The target is glycerol dehydratase from Bacillales.

Target sequence: MNKSSIYITILYNSALPPNQIQEVCAGLEEEGVPFLLQKWDKAGSFIELGKEAASRSPLEVGIGIDQNEDLCVHHDKLKQEEPYLQDKLQNGRTLGKNAARLIKGLPLSL

Starting minibinder: SQLDYMREQLESGEELLKKLKEEGAPPEKIETVRKGIEVARKMYEVVKKVSEAGGSVHEAILQAVKELGSPDFDFFMVALYKYRKELAAQQ

This is the structural model for those sequences.
Amino acid sequence: MNKSSIYITILYNSALPPNQIQEVCAGLEEEGVPFLLQKWDKAGSFIELGKEAASRSPLEVGIGIDQNEDLCVHHDKLKQEEPYLQDKLQNGRTLGKNAARLIKGLPLSL
Amino acid sequence: SQLDYMREQLESGEELLKKLKEEGAPPEKIETVRKGIEVARKMYEVVKKVSEAGGSVHEAILQAVKELGSPDFDFFMVALYKYRKELAAQQ
Repeated sequence: MNKSSIYITILYNSALPPNQIQEVCAGLEEEGVPFLLQKWDKAGSFIELGKEAASRSPLEVGIGIDQNEDLCVHHDKLKQEEPYLQDKLQNGRTLGKNAARLIKGLPLSL
Repeated sequence: SQLDYMREQLESGEELLKKLKEEGAPPEKIETVRKGIEVARKMYEVVKKVSEAGGSVHEAILQAVKELGSPDFDFFMVALYKYRKELAAQQ
């Protein structure tokens, strides 16, 4: 068993203050899924960041958040342009909750 | 309940596997989905036993993902998500 490998990577554009993404983190915490926050200093859309975050995540699910406050939940096995979910950062708590539910195979609000 | 949902996922997974065979999908894809369903079934049985013993289903699911998670399971979950989305779009 490798408990240290159970987390979701969240890549967020470095232009965003970390406190703006705390609701996404709260959604994951409500569902009991650990996460790793990582800054992204390069250009990139929320979709590109989400796919990259997924590729870094042991669970192959990741979250990308760009400077326009758009975000997605992505999976390493999905096509680049077809994330699981996407929304505005203002709805980040719900999105974080659903990202965790996707990992656990539980129902979403879809 | 969460257990009922896991059982329904297994049922939908079997439907997906049947569809892939009928469509003549590549054998490698069919085998990967079959293996993923097998992992999902093992997870279901573990979580079910914990639930019957009065334990936490939530913790059991996370533990099952940690212990039994695999690329085949991930592939199955993604494939199932797409399949269920397709079915919903037909309604």

All structures and effects described here come from comparing computed models of the complex, not from measurement.

The first mutant carries Gln9Arg in binder helix 1, Val65Met in helix 3 and Lys82Thr in helix 4. The starting design cannot be placed reliably on the target, so the original residues have no assignable contacts. With these replacements, the binder is predicted to bind less strongly. Its placement remains uncertain, leaving no structural explanation, and the start remains the working design.

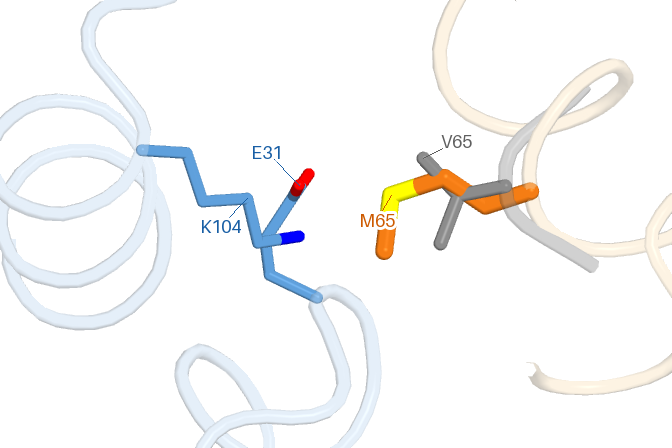
Val65Met near target Glu31 and Lys104, with the old binder laid onto the new pose (old side chain gray, new one orange, target residues blue). Only one of the repeated predictions is pictured each time, with dashes for its possible hydrogen bonds; a bond that most other predictions lack is treated as absent in the text.

Tyr81Asp exchanges an aromatic ring in helix 4, also without defined contacts, for a short acid. This variant is expected to bind worse and is dropped. It adopts no dependable binding mode, so contacts cannot account for the loss.

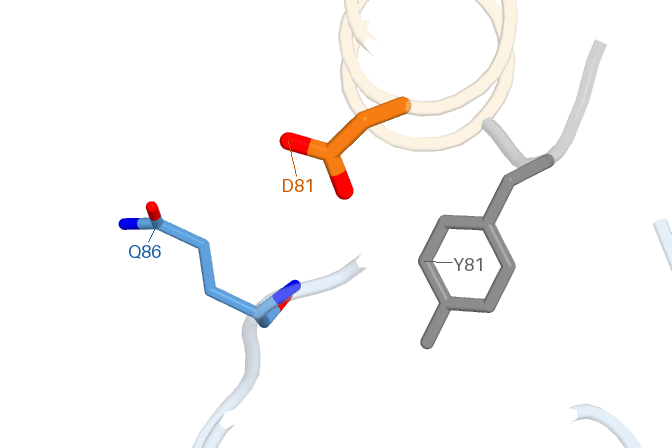
Tyr81Asp near target Gln86, with the old binder laid onto the new pose.

Val65Phe enlarges a helix 3 side chain that so far has no identifiable partner. The predicted effect on affinity is strongly beneficial. The complex now takes on a defined arrangement, with Phe65 against target Leu59, Val61 and Ile103. The ring probably fills a hydrophobic patch that valine is too short to reach, and its rigidity may help compared with the flexible methionine tried earlier. This mutant becomes the working design.

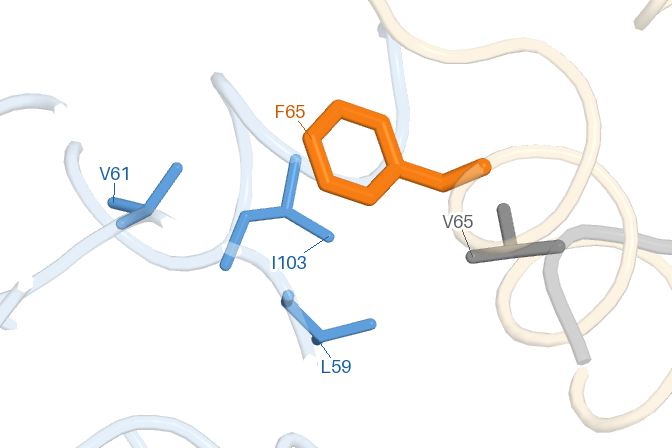
Val65Phe with target Leu59, Val61 and Ile103.

Gln2Asn and Tyr5Glu both alter helix 1, where Gln2 hydrogen-bonds to target Lys104 and touches Leu106, and Tyr5 rests on target Pro107. Where both are made, computed affinity falls steeply. Glu5 forms a salt bridge with target Arg101, which Asn2 only grazes. Binder Phe65 leaves target Leu59 and picks up Lys104 and Gly105, among other shifts. The salt bridge apparently fails to compensate for the lost helix 1 contacts and the rearranged packing.

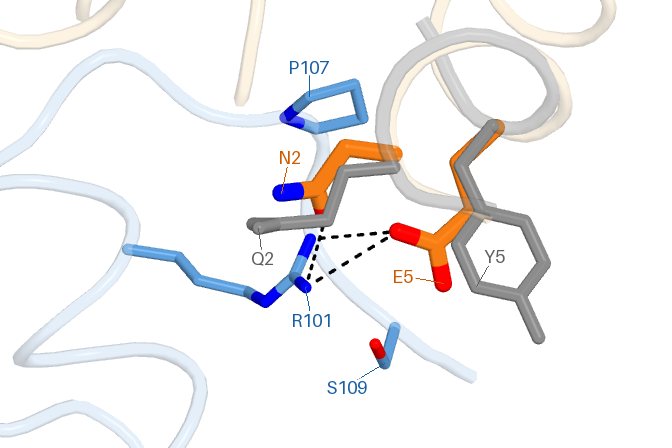
Gln2Asn and Tyr5Glu with target Arg101, Pro107 and Ser109, the old binder superimposed on the new pose.

The next mutant has Tyr5Glu alone, removing the ring that lies on target Pro107. Edited this way, the binder is expected to bind less strongly, though the loss is smaller than for the pair. Glu5 bridges to target Arg101 and still reaches Pro107, but binder Phe65 loses target Leu59 and Val61. The new charge pair may come at the expense of hydrophobic packing. The working design keeps Tyr5.

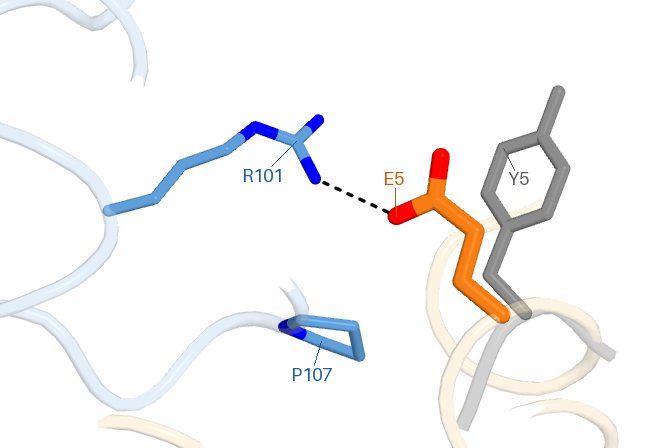
Tyr5Glu with target Arg101 and Pro107, the old binder superimposed on the new pose.

Lys66Tyr is paired with Tyr81Phe. In helix 3, Lys66 lies against target Ser5, Ile6 and Leu59, while Tyr81 sits among target Leu85, Leu108 and Leu110. The variant is predicted to bind far worse and is discarded. It can no longer be positioned with confidence. A bulky ring may fit poorly at position 66, or the Tyr81 hydroxyl may matter, but the two effects cannot be separated.

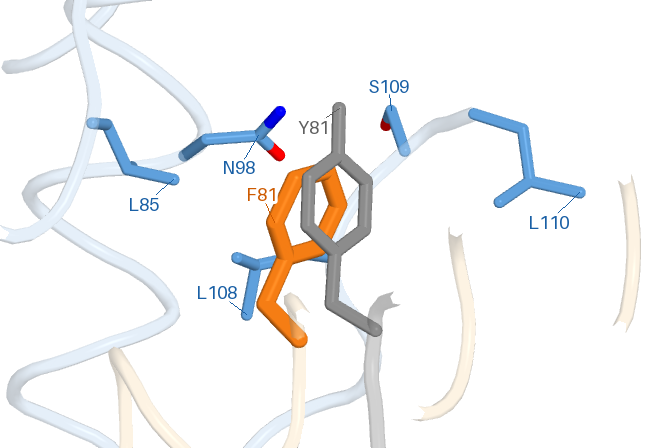
Tyr81Phe with target Leu85, Asn98, Leu108, Ser109 and Leu110, the mutant laid onto the earlier design's pose.

Pro71Val and Met77His both fall in helix 4. Pro71 contacts target His75 and Lys77, and Met77 covers target Leu102, Gly105 and Leu106. The modelled effect on affinity is severely detrimental, and again no reliable complex emerges. A polar imidazole plausibly suits the leucine-rich surface less well than methionine, although losing proline's backbone constraint could also contribute.

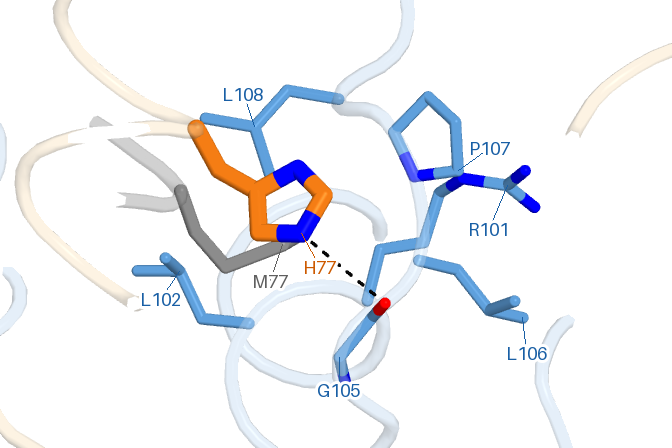
Met77His with target Arg101, Leu102, Gly105, Leu106, Pro107 and Leu108.

Gln2Asn and Tyr5Glu return together with Phe75Ala. The original helix 1 residues engage target Lys104, Leu106 and Pro107, whereas Phe75 in helix 4 only brushes target Tyr84. With all three made, predicted affinity drops sharply. Glu5 again pairs with target Arg101, Asn2 makes only marginal contacts, and Ala75 has no lasting partner. Binder His58 also loses its hydrogen bond to target Gly32. The helix 1 pair is already costly here, so the alanine's share is unclear.

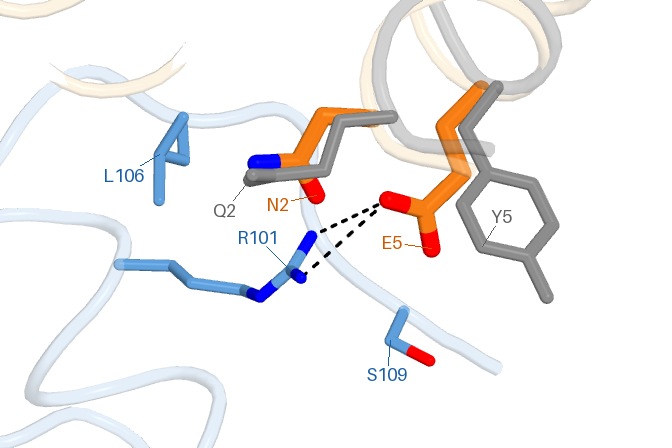
Tyr5Glu and Gln2Asn with target Arg101, Leu106 and Ser109, the old binder laid onto the new pose.

Another mutant combines His58Gln, Asp74Phe and Lys85Ile. His58 in helix 3 hydrogen-bonds to the backbone of target Gly32 and touches Lys104. In helix 4, Asp74 hydrogen-bonds to target Tyr84 and contacts Leu102, and Lys85 leans on target Leu110. So edited, the binder is predicted to bind much less strongly. Yet Gln58 hydrogen-bonds to target Glu31, Gly32 and Lys104, Phe74 adds target Val61, His75 and Ile103, and Ile85 keeps target Leu110. These richer contacts do not explain the loss, though crowding by the new ring is one possibility.

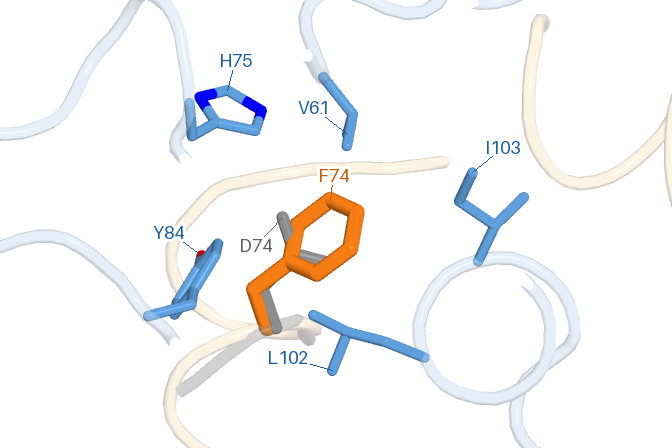
Asp74Phe with target Val61, His75, Tyr84, Leu102 and Ile103.

Gln2Asn is next combined with Asp74Leu, changing the residues that hydrogen-bond to target Lys104 and Tyr84, respectively. This variant is expected to bind better and is kept as the working design. Both hydrogen bonds disappear, but Asn2 touches target Leu106, and Leu74 settles against target His75, Tyr84 and Leu102. Leucine probably suits this largely nonpolar site better than a carboxylate, which is costly to strip of water. Neither replacement is tested alone, so the credit stays with the pair.

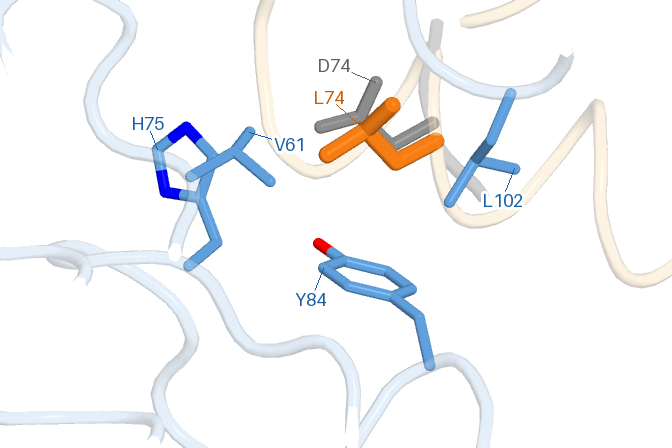
Asp74Leu with target Val61, His75, Tyr84 and Leu102.

Lys66Leu and Leu74Tyr follow. Lys66 now hydrogen-bonds to target Ser5 and lies along Ile6 and Leu59, and Leu74 occupies the site just described. The computed effect on affinity is strongly detrimental. Leu66 meets target Met1 and Ile6, and Tyr74 extends to target Val61, while binder Phe65 loses target Leu59 and binder His58 loses its bond to target Gly32. As with phenylalanine, a ring at position 74 may be too large, although removing the lysine could matter as much.

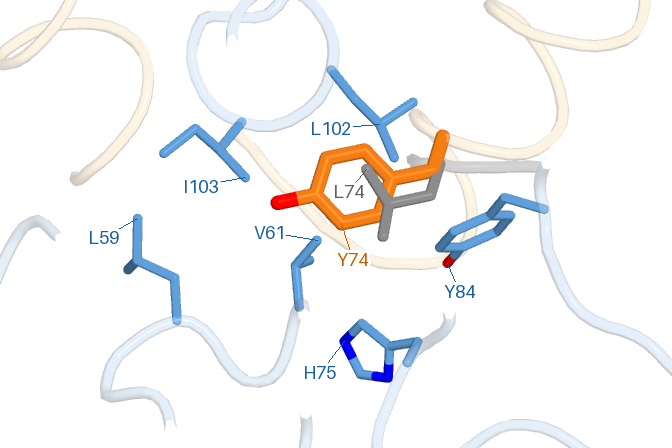
Leu74Tyr with target Leu59, Val61, His75, Tyr84, Leu102 and Ile103.

Gln9Asn, Glu59Ala and Ser70Glu are made together. Gln9 rests against target Leu106 and Pro107, whereas Glu59 in helix 3 and Ser70 in a loop have no persistent target partners. In this mutant, predicted affinity declines. Asn9 trades that packing for a hydrogen bond to the backbone of target Gly105, Ala59 stays unengaged, and Glu70 skims target His75. The lost packing may outweigh the new bond, but the altered charges could also be responsible.

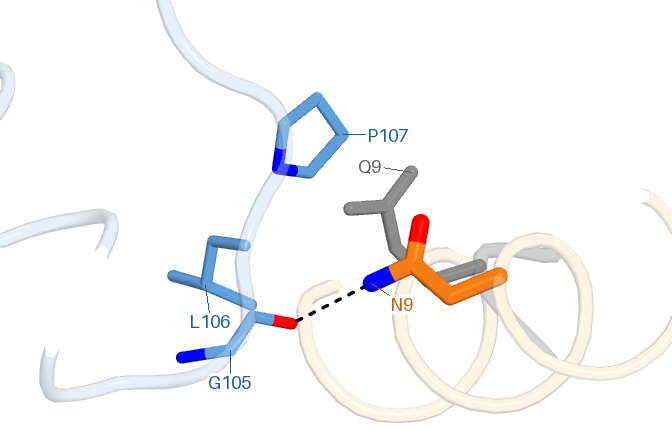
Gln9Asn with target Gly105, Leu106 and Pro107.

Tyr5Glu is then joined by Gln9Thr and His58Asn. Beforehand, Tyr5 contacts target Pro107, Gln9 contacts target Leu106 and Pro107, and His58 bonds to the backbone of target Gly32. With these replacements, the binder is predicted to bind more strongly, and all three enter the working design. Glu5 bridges to target Arg101 and touches Leu106, while Thr9 packs against target Gly105 and hydrogen-bonds to its backbone. Asn58 keeps the bond to target Gly32, and both it and binder Asn2 bond to target Lys104. Since Tyr5Glu alone is unfavorable in the earlier background, it may depend on this surrounding polar network, or its cost may simply be outweighed.

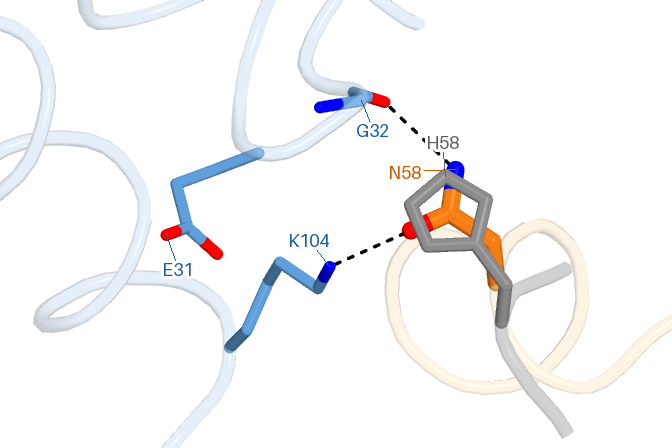
His58Asn with target Glu31, Gly32 and Lys104.

Tyr81Gln removes the ring seated among target Leu85, Leu108 and Leu110. The variant shows essentially no predicted gain or loss, and Tyr81 is retained. Gln81 keeps contact with target Leu108 and hydrogen-bonds to the backbone of target Ser109, which may offset the reduced hydrophobic packing.

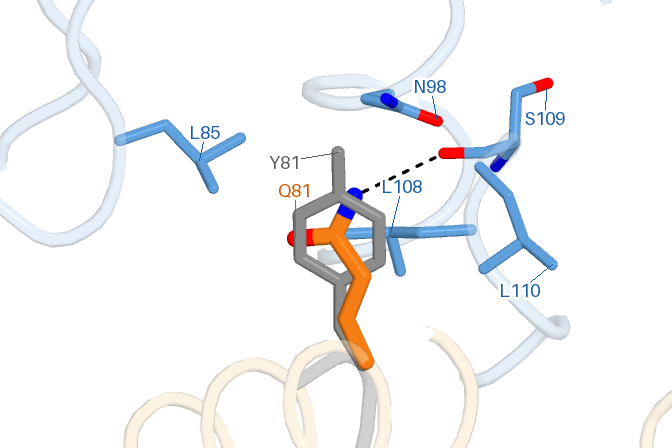
Tyr81Gln with target Leu85, Asn98, Leu108, Ser109 and Leu110.

A further mutant carries Lys66Val, Leu74Ile and Ala88Gly. Lys66 contacts target Leu59, Leu74 contacts target His75, Tyr84 and Leu102, and Ala88 in helix 4 just reaches target Leu110. The expected effect on affinity is detrimental. Val66 scarcely meets target Leu59, Ile74 loses target His75, Gly88 has no stable contact, and binder Pro71 parts from target Lys77. Thinner packing is a likely cause, and all three new residues also favor helices less than those they replace.

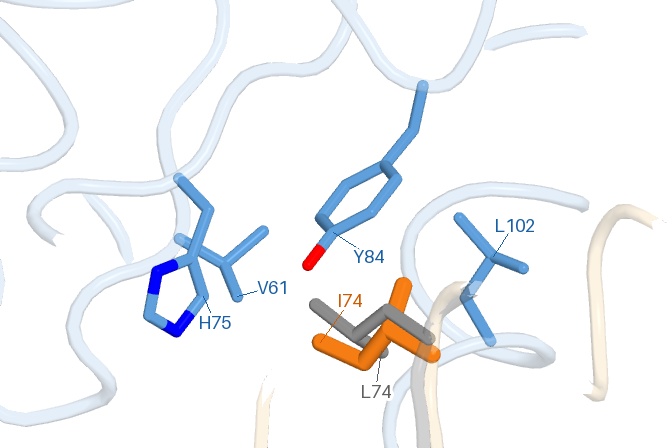
Leu74Ile with target Val61, His75, Tyr84 and Leu102.

Pro71Tyr replaces a residue that sits against target His75 and Lys77 and whose backbone hydrogen-bonds to target Tyr84. Where this replacement is made, modelled affinity falls. Tyr71 keeps both packing partners and adds target Leu78, but the hydrogen bond is gone. Binder Phe65 and Met77 also lose target Val61 and Leu106, respectively, suggesting that the larger side chain unsettles the central packing. Proline stays.

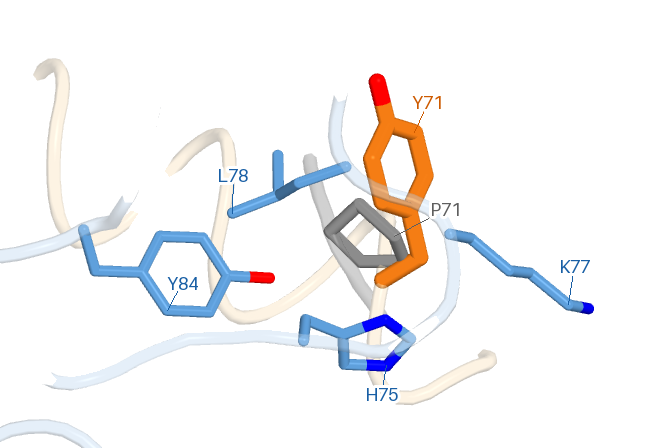
Pro71Tyr with target His75, Lys77, Leu78 and Tyr84.

The best design of the series carries Gln2Asn, Tyr5Glu, Gln9Thr, His58Asn, Val65Phe and Asp74Leu. Its interface is modelled with confidence, and it is predicted to bind far better than the start.

Final sequence: SNLDEMRETLESGEELLKKLKEEGAPPEKIETVRKGIEVARKMYEVVKKVSEAGGSVNEAILQAFKELGSPDFLFFMVALYKYRKELAAQQ

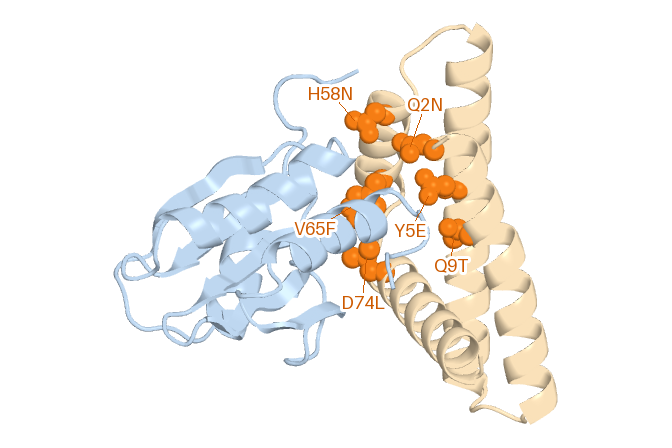
The whole final complex, with the target pale blue, the binder pale orange and the side chains that differ from the start as orange spheres.

Against this target, the predictions favor a hydrophobic center supplied by binder helices 3 and 4. The clearest preference is for phenylalanine at position 65, facing target Leu59, Val61 and Ile103. Proline is preferred to tyrosine at 71. On the weaker evidence of combined replacements, position 74 is best served by leucine against target His75, Tyr84 and Leu102, position 77 by methionine, and position 66 by lysine. Position 81 accepts either tyrosine packing or a glutamine hydrogen bond.

Around this center, the predictions favor a set of polar side chains: asparagines at binder positions 2 and 58 for target Lys104, glutamate at 5 for target Arg101, and threonine at 9 for the backbone of target Gly105. They disfavor introducing Glu5 alone or with only Asn2, as well as the combinations containing a ring at 74, histidine at 77 or a substitute for Lys66. An added salt bridge or a larger side chain is not expected to help when it loosens the packing around binder Phe65.